The target was a bacterial ParE-like toxin domain-containing protein.

Target sequence: MKHKTASSFWTCYQRLPLEIRNLADKNFKLLKTDPSYPSLQFKKVGKVWSVRVGSHYRAVATPIEGGFLWIWIGTHAQYDKLL

Starting binder sequence: SKKKYQKKVKENKKDVEKLVKKAKKDLSKKDLKKLKKQIKKIDAQRDKLKKIISKYDDSVDDDELFREIVINLVNLNLLSVEAELLYEEKKSQQ

Predicted complex (target, then binder):
Amino acid sequence: MKHKTASSFWTCYQRLPLEIRNLADKNFKLLKTDPSYPSLQFKKVGKVWSVRVGSHYRAVATPIEGGFLWIWIGTHAQYDKLL
Amino acid sequence: SKKKYQKKVKENKKDVEKLVKKAKKDLSKKDLKKLKKQIKKIDAQRDKLKKIISKYDDSVDDDELFREIVINLVNLNLLSVEAELLYEEKKSQQ
């Protein structure tokens, strides 16, 4: 399973608090080795896929051939306004 | 839904218009010119997104078109945030 990361994701990522960037790095490492790992809550939400990063953040992907393109990370409140 | 995406585009336009109004009041001519360059990028992205959304049909499952809409919504948001940050930066320097 491929995981690709768009420039839009890195733009969001660099504005995150350091603690949340570290959690995101940890969660993406786990996602790549075990996508079913329960704490990730990697699941389809409507037509996008999300993974949890800490209690208040989400990263969002859209499916691509053979994997996922990660396009955004932010709070769940920011997600509601965006999508 | 197509209507949901159209609403987000309209909300973006209103939010950007409010920003420009504040900037005309608060910023120097030189700083306003810098902000207007970023506004042009936002306007171009909004027009692109409007065209993409116009192709969308709620009754048709088109995953590629959906992906295109979502990516361009994200890009529109990022350009708009950059404009907000530029405004705050220039305002704070006065």
């Amino acid at each position: 399973m491929k995981h690709k990361t768009a420039s839009s994701f890195w733009t969001c990522y660099q504005r995150l608090p350091l603690e949340i960037r570290n959690l995101a790095d940890k969660n993406f490492k786990l996602l790549k080795t075990d996508p079913s790992y329960p704490s990730l809550q990697f699941k389809k939400v409507g037509k996008v896929w999300s993974v949890r990063v800490g209690s208040h953040y989400r990263a969002v992907a859209t499916p691509i051939e053979g994997g996922f393109l990660w396009i955004w990370i932010g709070t769940h409140a920011q997600y509601d306004k965006l999508l | 839904s197509k209507k949901k995406y159209q609403k987000k585009v309209k909300e973006n336009k209103k939010d950007v218009e409010k920003l420009v109004k504040k900037a005309k009041k608060d910023l120097s001519k030189k700083d306003l010119k810098k902000l207007k360059k970023q506004i042009k990028k936002i306007d171009a992205q909004r027009d692109k997104l409007k065209k993409i959304i116009s192709k969308y049909d709620d009754s048709v499952d088109d995953d590629e078109l959906f992906r295109e809409i979502v990516i361009n919504l994200v890009n529109l948001n990022l350009l708009s945030v950059e404009a907000e940050l530029l405004y705050e930066e220039k305002k704070s320097q006065q």

All structures and outcomes below were computed predictions, and none was confirmed by experiment.

## Step 1: Lys4→Trp

Lys4, in binder helix 1, hydrogen-bonded to the backbone of target Leu83. With tryptophan in its place, the design was predicted to bind worse. No reliable bound arrangement emerged, possibly because the bulky indole could not reproduce the bond made by the flexible lysine.

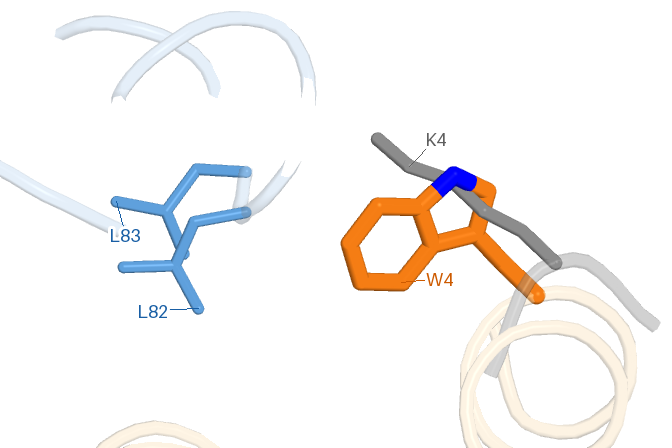
Lys4→Trp beside target Leu82 and Leu83, with the old side chain gray, the new one orange and target residues blue. The close-ups each come from a single predicted structure, whose polar contacts are dashed; the text counts only contacts that most of the models share.

## Step 2: Leu78→Trp

Tryptophan replaced Leu78 of binder helix 3, which rested against target Ser8, Thr11 and Cys12. The modelled interface deteriorated. The binder could not be placed with confidence, suggesting too little room for a large ring against this target helix.

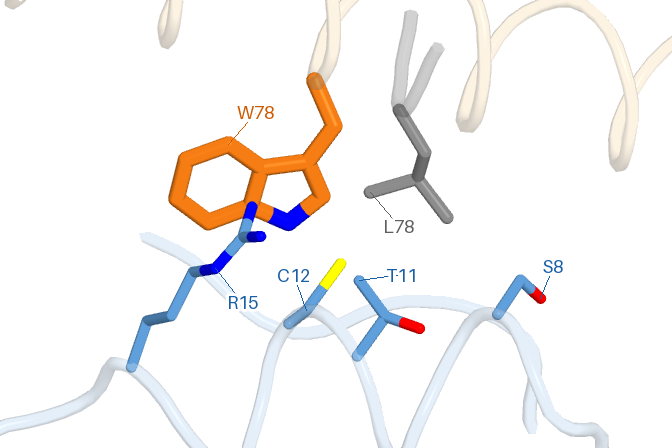
Leu78→Trp with target Ser8, Thr11, Cys12 and Arg15.

## Step 3: Arg67→Ile

Binder Arg67, in helix 3, lay against target Thr62 and Ile64 and hydrogen-bonded to the Pro63 backbone. Its replacement by isoleucine reduced predicted binding. The complex became uncertain, plausibly because isoleucine lacks both the reach and the side-chain hydrogen-bond donors of arginine.

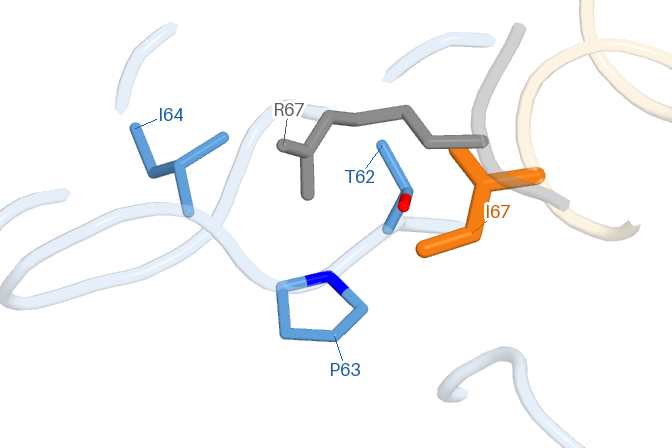
Arg67→Ile with target Thr62, Pro63 and Ile64.

## Step 4: Tyr56→Trp

Tyr56, in a binder loop, formed a hydrogen bond with target Lys47. Tryptophan was predicted to be tolerated but was not kept. It only grazed Lys47, so the tyrosine's bond appeared dispensable.

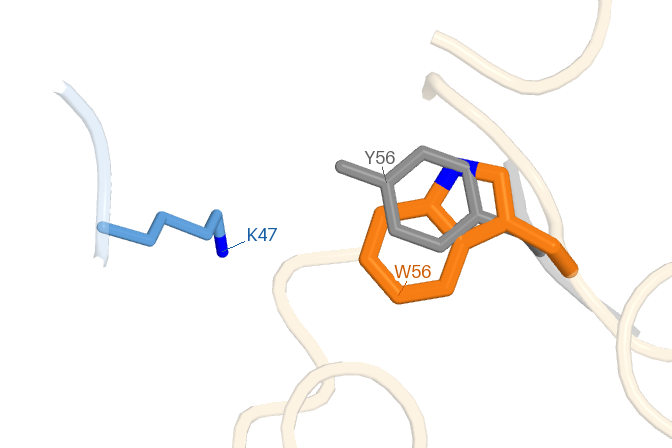
Tyr56→Trp with target Lys47.

## Step 5: Val70→Met

Methionine replaced Val70 of binder helix 3, which contacted target Leu83. The modelled interface improved, and this variant became the baseline. Met70 retained Leu83 and also reached target Val48 and Thr62, while binder Lys8 gained a hydrogen bond to the backbone of target Leu82. The longer, flexible nonpolar side chain probably filled space beside the target's strands that valine had left empty.

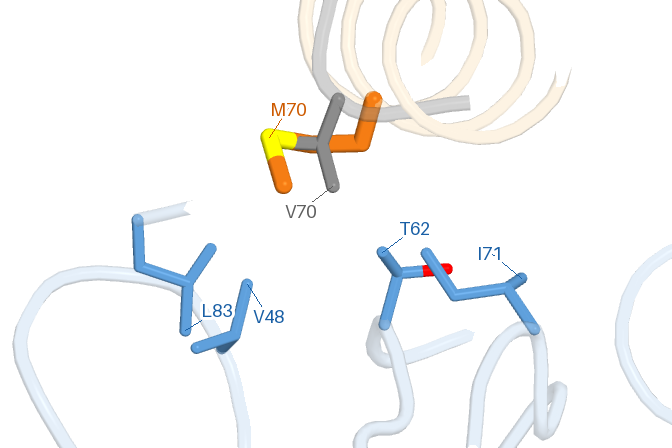
Val70→Met with target Val48, Thr62, Ile71 and Leu83.

## Step 6: Arg67→Tyr + Asn75→Asp

Binder Arg67 engaged target Thr62, Pro63 and Ile64, whereas Asn75, in the same helix, only brushed target Ser8. The double replacement weakened the modelled interaction. Tyr67 lay against target Lys47, Thr62 and Pro63 without the backbone hydrogen bond, and Asp75 remained peripheral. Binder Asp63 gained a salt bridge to target Lys47, but binder Lys8 and Met70 lost target Leu83 and Val48, respectively. These losses may have outweighed the gains.

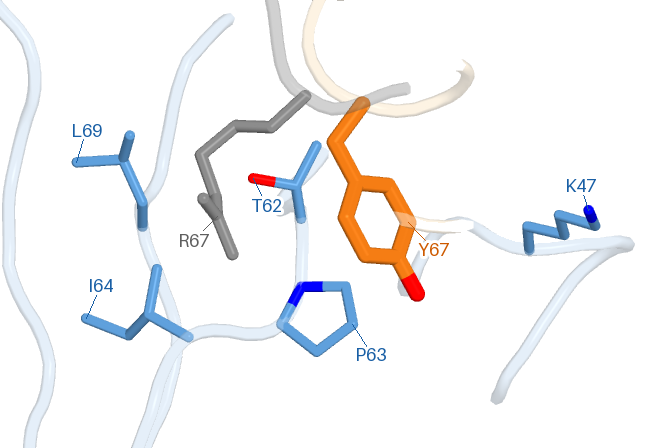
Arg67→Tyr with target Lys47, Thr62, Pro63, Ile64 and Leu69.

## Step 7: Arg67→Tyr

Here tyrosine alone replaced the arginine that gripped target Thr62, Pro63 and Ile64. Predicted binding was greatly reduced. No dependable complex was obtained, consistent with a role for arginine's backbone hydrogen bond. The contacts did not explain why the damage had been smaller with binder Asp75 present.

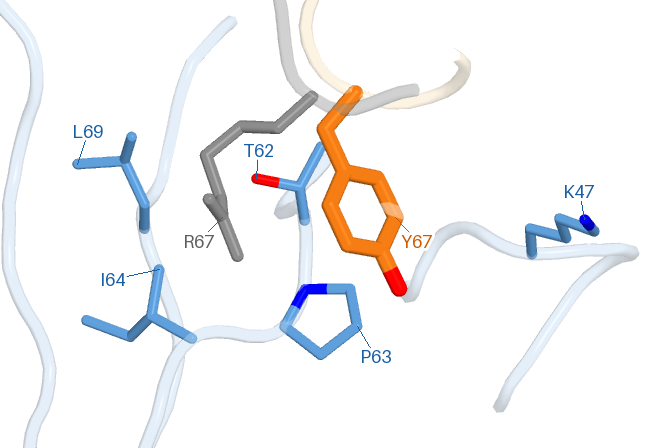
Arg67→Tyr near target Lys47, Thr62, Pro63, Ile64 and Leu69.

## Step 8: Asp61→Tyr

Binder loop residue Asp61 formed a salt bridge with target Lys47. Exchanging it for tyrosine was predicted to be damaging. Tyr61 scarcely reached the lysine, and a new contact between binder Arg67 and target Leu69 apparently did not make up for the lost charge pair.

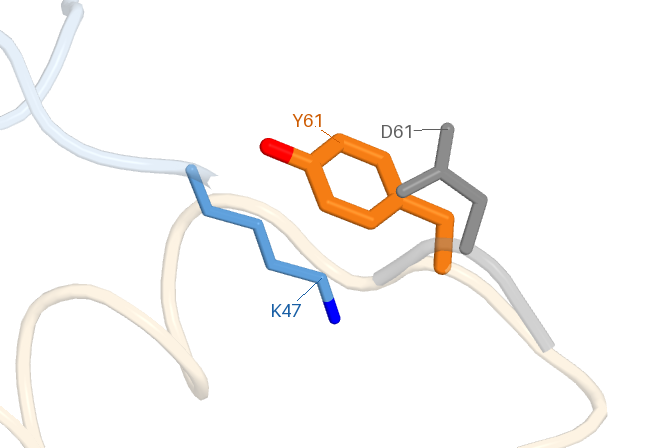
Asp61→Tyr with target Lys47.

## Step 9: Leu85→Phe

Phenylalanine replaced Leu85 of binder helix 3, which made marginal contact with target Arg15. Predicted binding was essentially unchanged, and leucine was retained. The ring made equally little contact, suggesting a position at the rim of the interface.

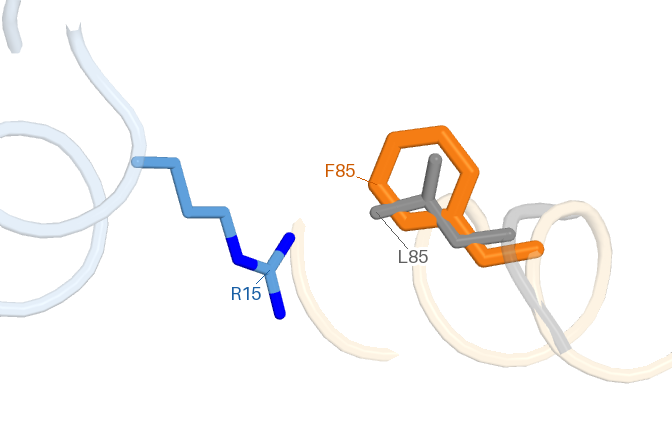
Leu85→Phe with target Arg15.

## Step 10: Arg67→Ile + Met70→Gln

Binder Arg67 contacted target Thr62, Pro63 and Ile64, and binder Met70 spanned target Val48, Thr62 and Leu83. When both were replaced, the modelled interface deteriorated sharply. The binder's placement became unreliable. Losing a hydrogen bond while putting a polar amide in a largely nonpolar site may have imposed two penalties at once.

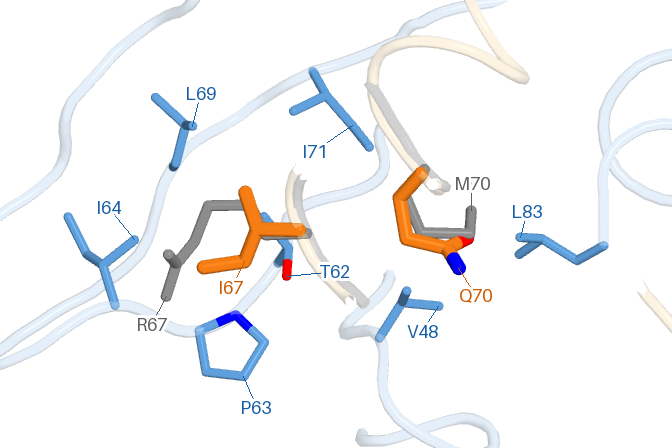
Arg67→Ile + Met70→Gln with target Val48, Thr62, Pro63, Ile64 and Leu83.

## Step 11: Val74→Phe

Val74, in binder helix 3, nestled against target Ile71, Trp72 and Leu82. The phenylalanine variant was predicted to bind far worse. It gave no well-defined complex, probably because this hydrophobic site had room for a compact side chain but not an aromatic ring.

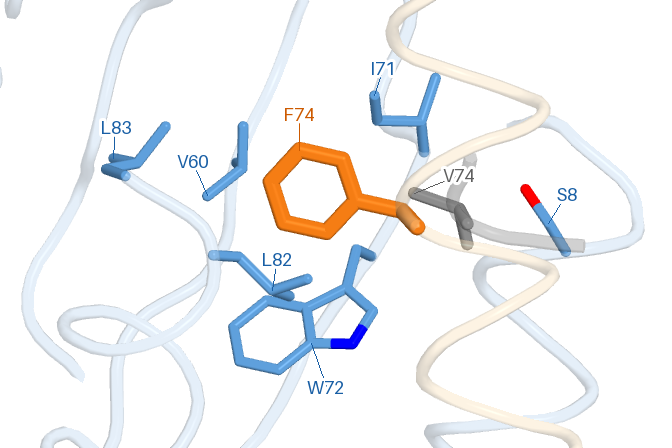
Val74→Phe with target Ser8, Val60, Ile71, Trp72, Leu82 and Leu83.

## Step 12: Arg67→Phe + Asn77→Met

This pair altered binder Arg67, set against target Thr62, Pro63 and Ile64, and binder Asn77, which skimmed target Trp72 and Leu82 from helix 3. The modelled interaction got weaker. Phe67 contacted Thr62 and Pro63 without a hydrogen bond, and Met77 hardly met Trp72. As in step 6, binder Asp63 paired with target Lys47 and binder Lys8 lost target Leu83; binder Met70 traded target Val48 for Leu82. The resemblance suggested that a ring at position 67 shifted the binder, although neither replacement was isolated.

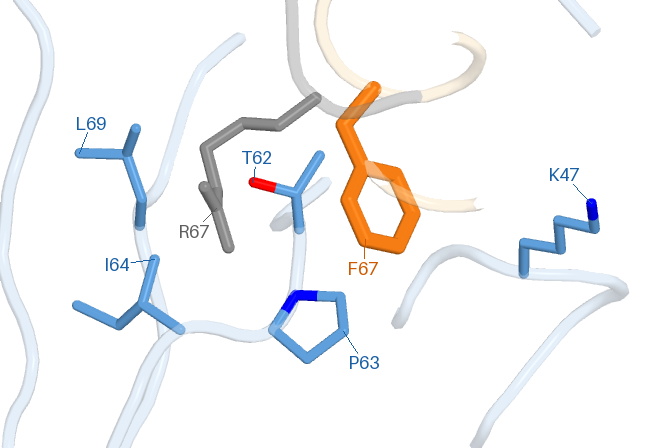
Arg67→Phe with target Lys47, Thr62, Pro63, Ile64 and Leu69.

## Step 13: Ser92→Ala

Alanine replaced Ser92, which sat near the end of binder helix 3 without any persistent target contact. The modelled interaction stayed about the same, and the replacement was not kept. Alanine also made no lasting contact, the likely reason for its neutrality.

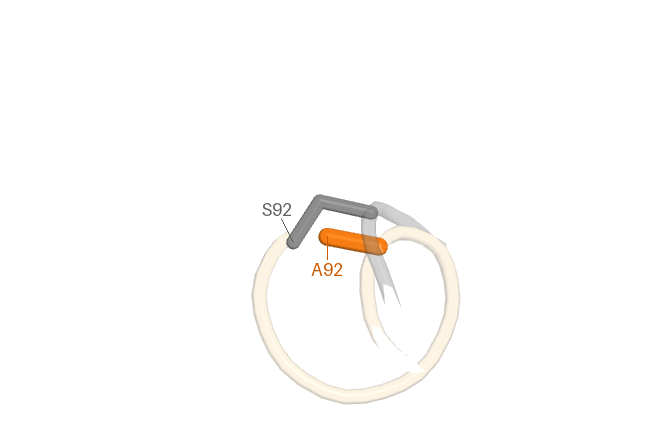
Ser92→Ala, with no target residue near enough to be drawn.

## Step 14: Lys8→Phe + Leu78→Met

Lys8, in binder helix 1, hydrogen-bonded to the backbone of target Lys81, Leu82 and Leu83, while binder Leu78 covered target Ser8, Thr11 and Cys12. Together, the replacements reduced predicted binding. Phe8 only grazed Lys81, and Met78 kept Cys12 alone. Binder Met70 and Val74 lost target Val48 and Ile71, respectively, although binder Arg67 gained target Leu69. Loss of the hydrogen bonds to the target's C-terminus probably contributed, but the two effects could not be separated.

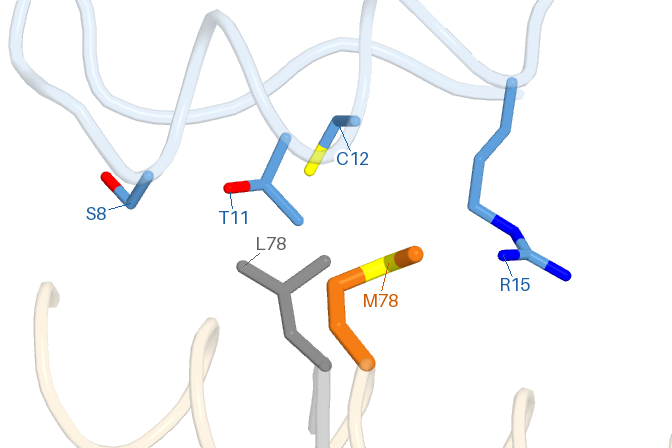
Leu78→Met with target Ser8, Thr11, Cys12 and Arg15.

## Step 15: Lys8→Glu + Leu78→Lys

The same binder residues, Lys8 at the target's C-terminus and Leu78 on its N-terminal helix, became glutamate and lysine. This combination was predicted to be severely damaging. No trustworthy arrangement remained. Glutamate cannot donate hydrogen bonds to backbone carbonyls, and Lys78 may have been repelled by target Arg15; either could have been responsible.

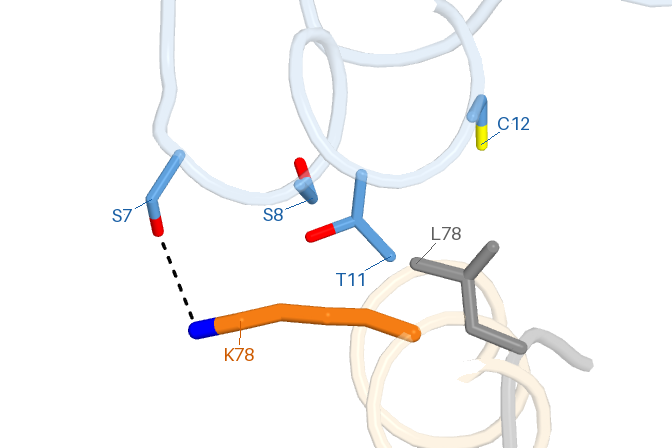
Leu78→Lys with target Ser7, Ser8, Thr11 and Cys12.

## Step 16: Arg67→Ile + Leu78→Asn

Isoleucine replaced binder Arg67, which engaged target Thr62, Pro63 and Ile64, and asparagine replaced binder Leu78, which rested on target Ser8, Thr11 and Cys12. The variant was predicted to bind better and became the baseline.

Ile67 made only glancing contacts, but Asn78 hydrogen-bonded to target Arg15 and the Ser8 backbone while lying against Thr11. Binder Val74 and Val81 gained target Ser8 and Arg15, respectively, and binder Met70 exchanged target Val48 for Ile71. Because Arg67→Ile alone had been unfavorable in the starting design, the small amide at position 78 was the likelier source of the gain, though it was not tested separately.

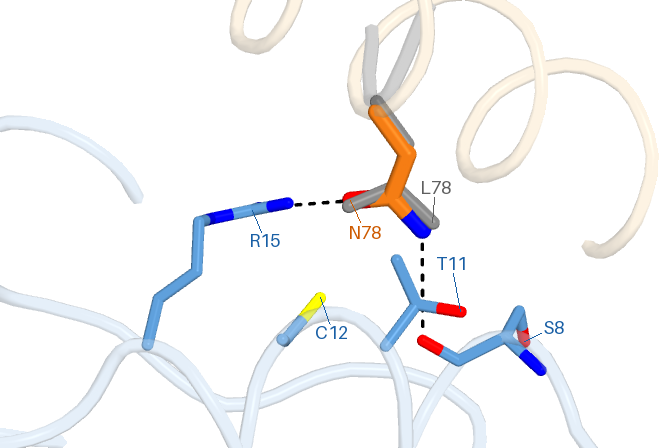
Leu78→Asn with target Ser8, Thr11, Cys12 and Arg15.

## Step 17: Val74→Trp + Asn78→His

Binder Val74 sat among target Ser8, Ile71, Trp72 and Leu82, and binder Asn78 bridged target Ser8 and Arg15. With both replaced, the modelled interaction got much weaker. The bound geometry was uncertain. Tryptophan may have overfilled the site, as inferred for Phe74, and histidine may have missed the amide's hydrogen bonds.

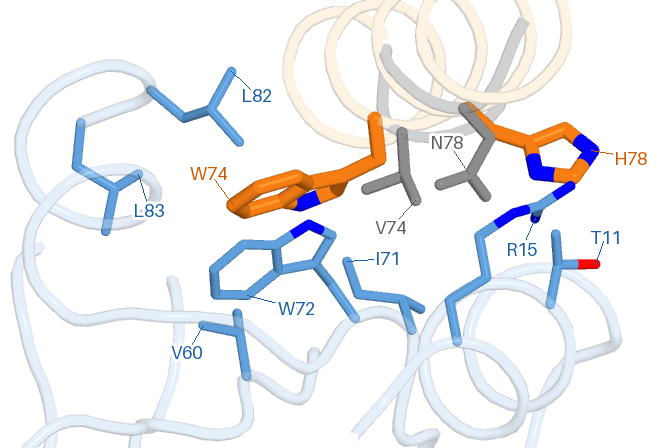
Val74→Trp + Asn78→His with target Thr11, Arg15, Ile71, Trp72 and Leu82.

## Step 18: Ile67→Arg + Val81→Leu

Binder Ile67 lightly touched target Thr62, Pro63, Ile64 and Leu69, and Val81 of binder helix 3 leaned on target Arg15. Predicted binding was improved by the two replacements, and both were kept. Arg67 regained the Pro63 backbone hydrogen bond and lay against Thr62, Ile64 and Leu69, while Leu81 stayed on Arg15. Binder Lys8 and Met70 lost packing against target Leu82 and Ile71, respectively. A benefit from arginine agreed with earlier steps, but the share due to leucine remained unknown.

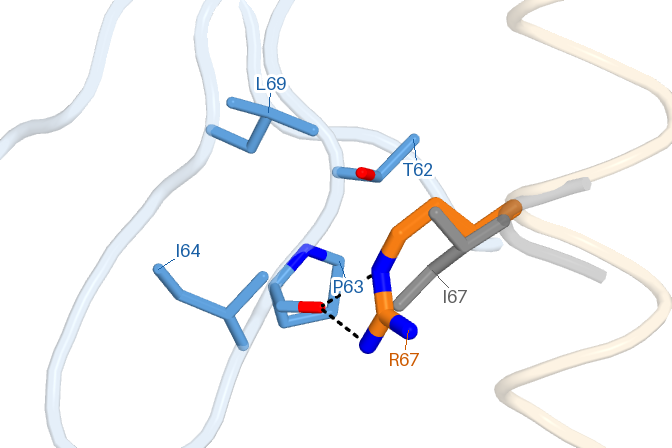
Ile67→Arg with target Thr62, Pro63, Ile64 and Leu69.

## Final design and target preferences

The best design, from step 18, carried Val70→Met + Leu78→Asn + Val81→Leu. It was predicted to bind far better than the start, with a confidently modelled interface.

Final binder sequence: SKKKYQKKVKENKKDVEKLVKKAKKDLSKKDLKKLKKQIKKIDAQRDKLKKIISKYDDSVDDDELFREIMINLVNLNNLSLEAELLYEEKKSQQ

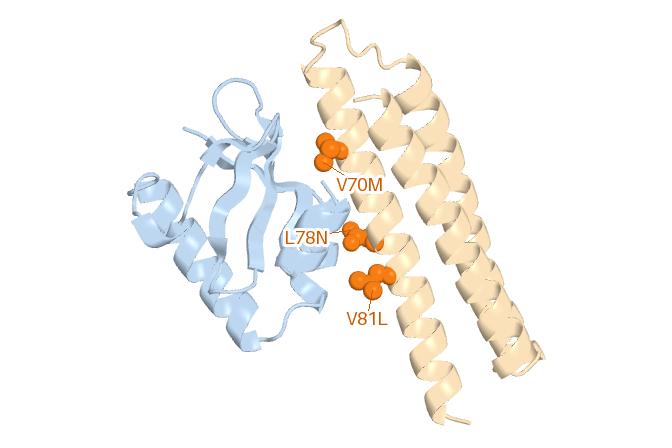
The final complex, with the target pale blue, the binder pale orange and the side chains that differ from the start as orange spheres.

The predictions favored an interface centered on binder helix 3. Position 67 was best served by arginine, bonded to the target Pro63 backbone, position 70 by flexible, nonpolar methionine beside target Thr62, and position 74 by compact valine against target Ile71, Trp72 and Leu82. A small neutral amide at 78 appeared to suit target Ser8 and Arg15, with an aliphatic residue at 81 resting on the same arginine. Binder Phe66 added packing against target Lys47 and Val48, and binder Leu73 against target Leu82, though neither was varied.

Around this core, the models favored binder lysines at 4 and 8 for the target's C-terminal backbone and an acidic residue at 61 for target Lys47; binder Asp15 also paired with target Lys81. Binder positions 56, 85 and 92 tolerated the replacements tried. The predictions argued against aromatic rings at binder positions 4, 61, 67, 74 and 78. Less certainly, since they were tested only in pairs, they also disfavored glutamine at 70, lysine at 78 and removal of Lys8.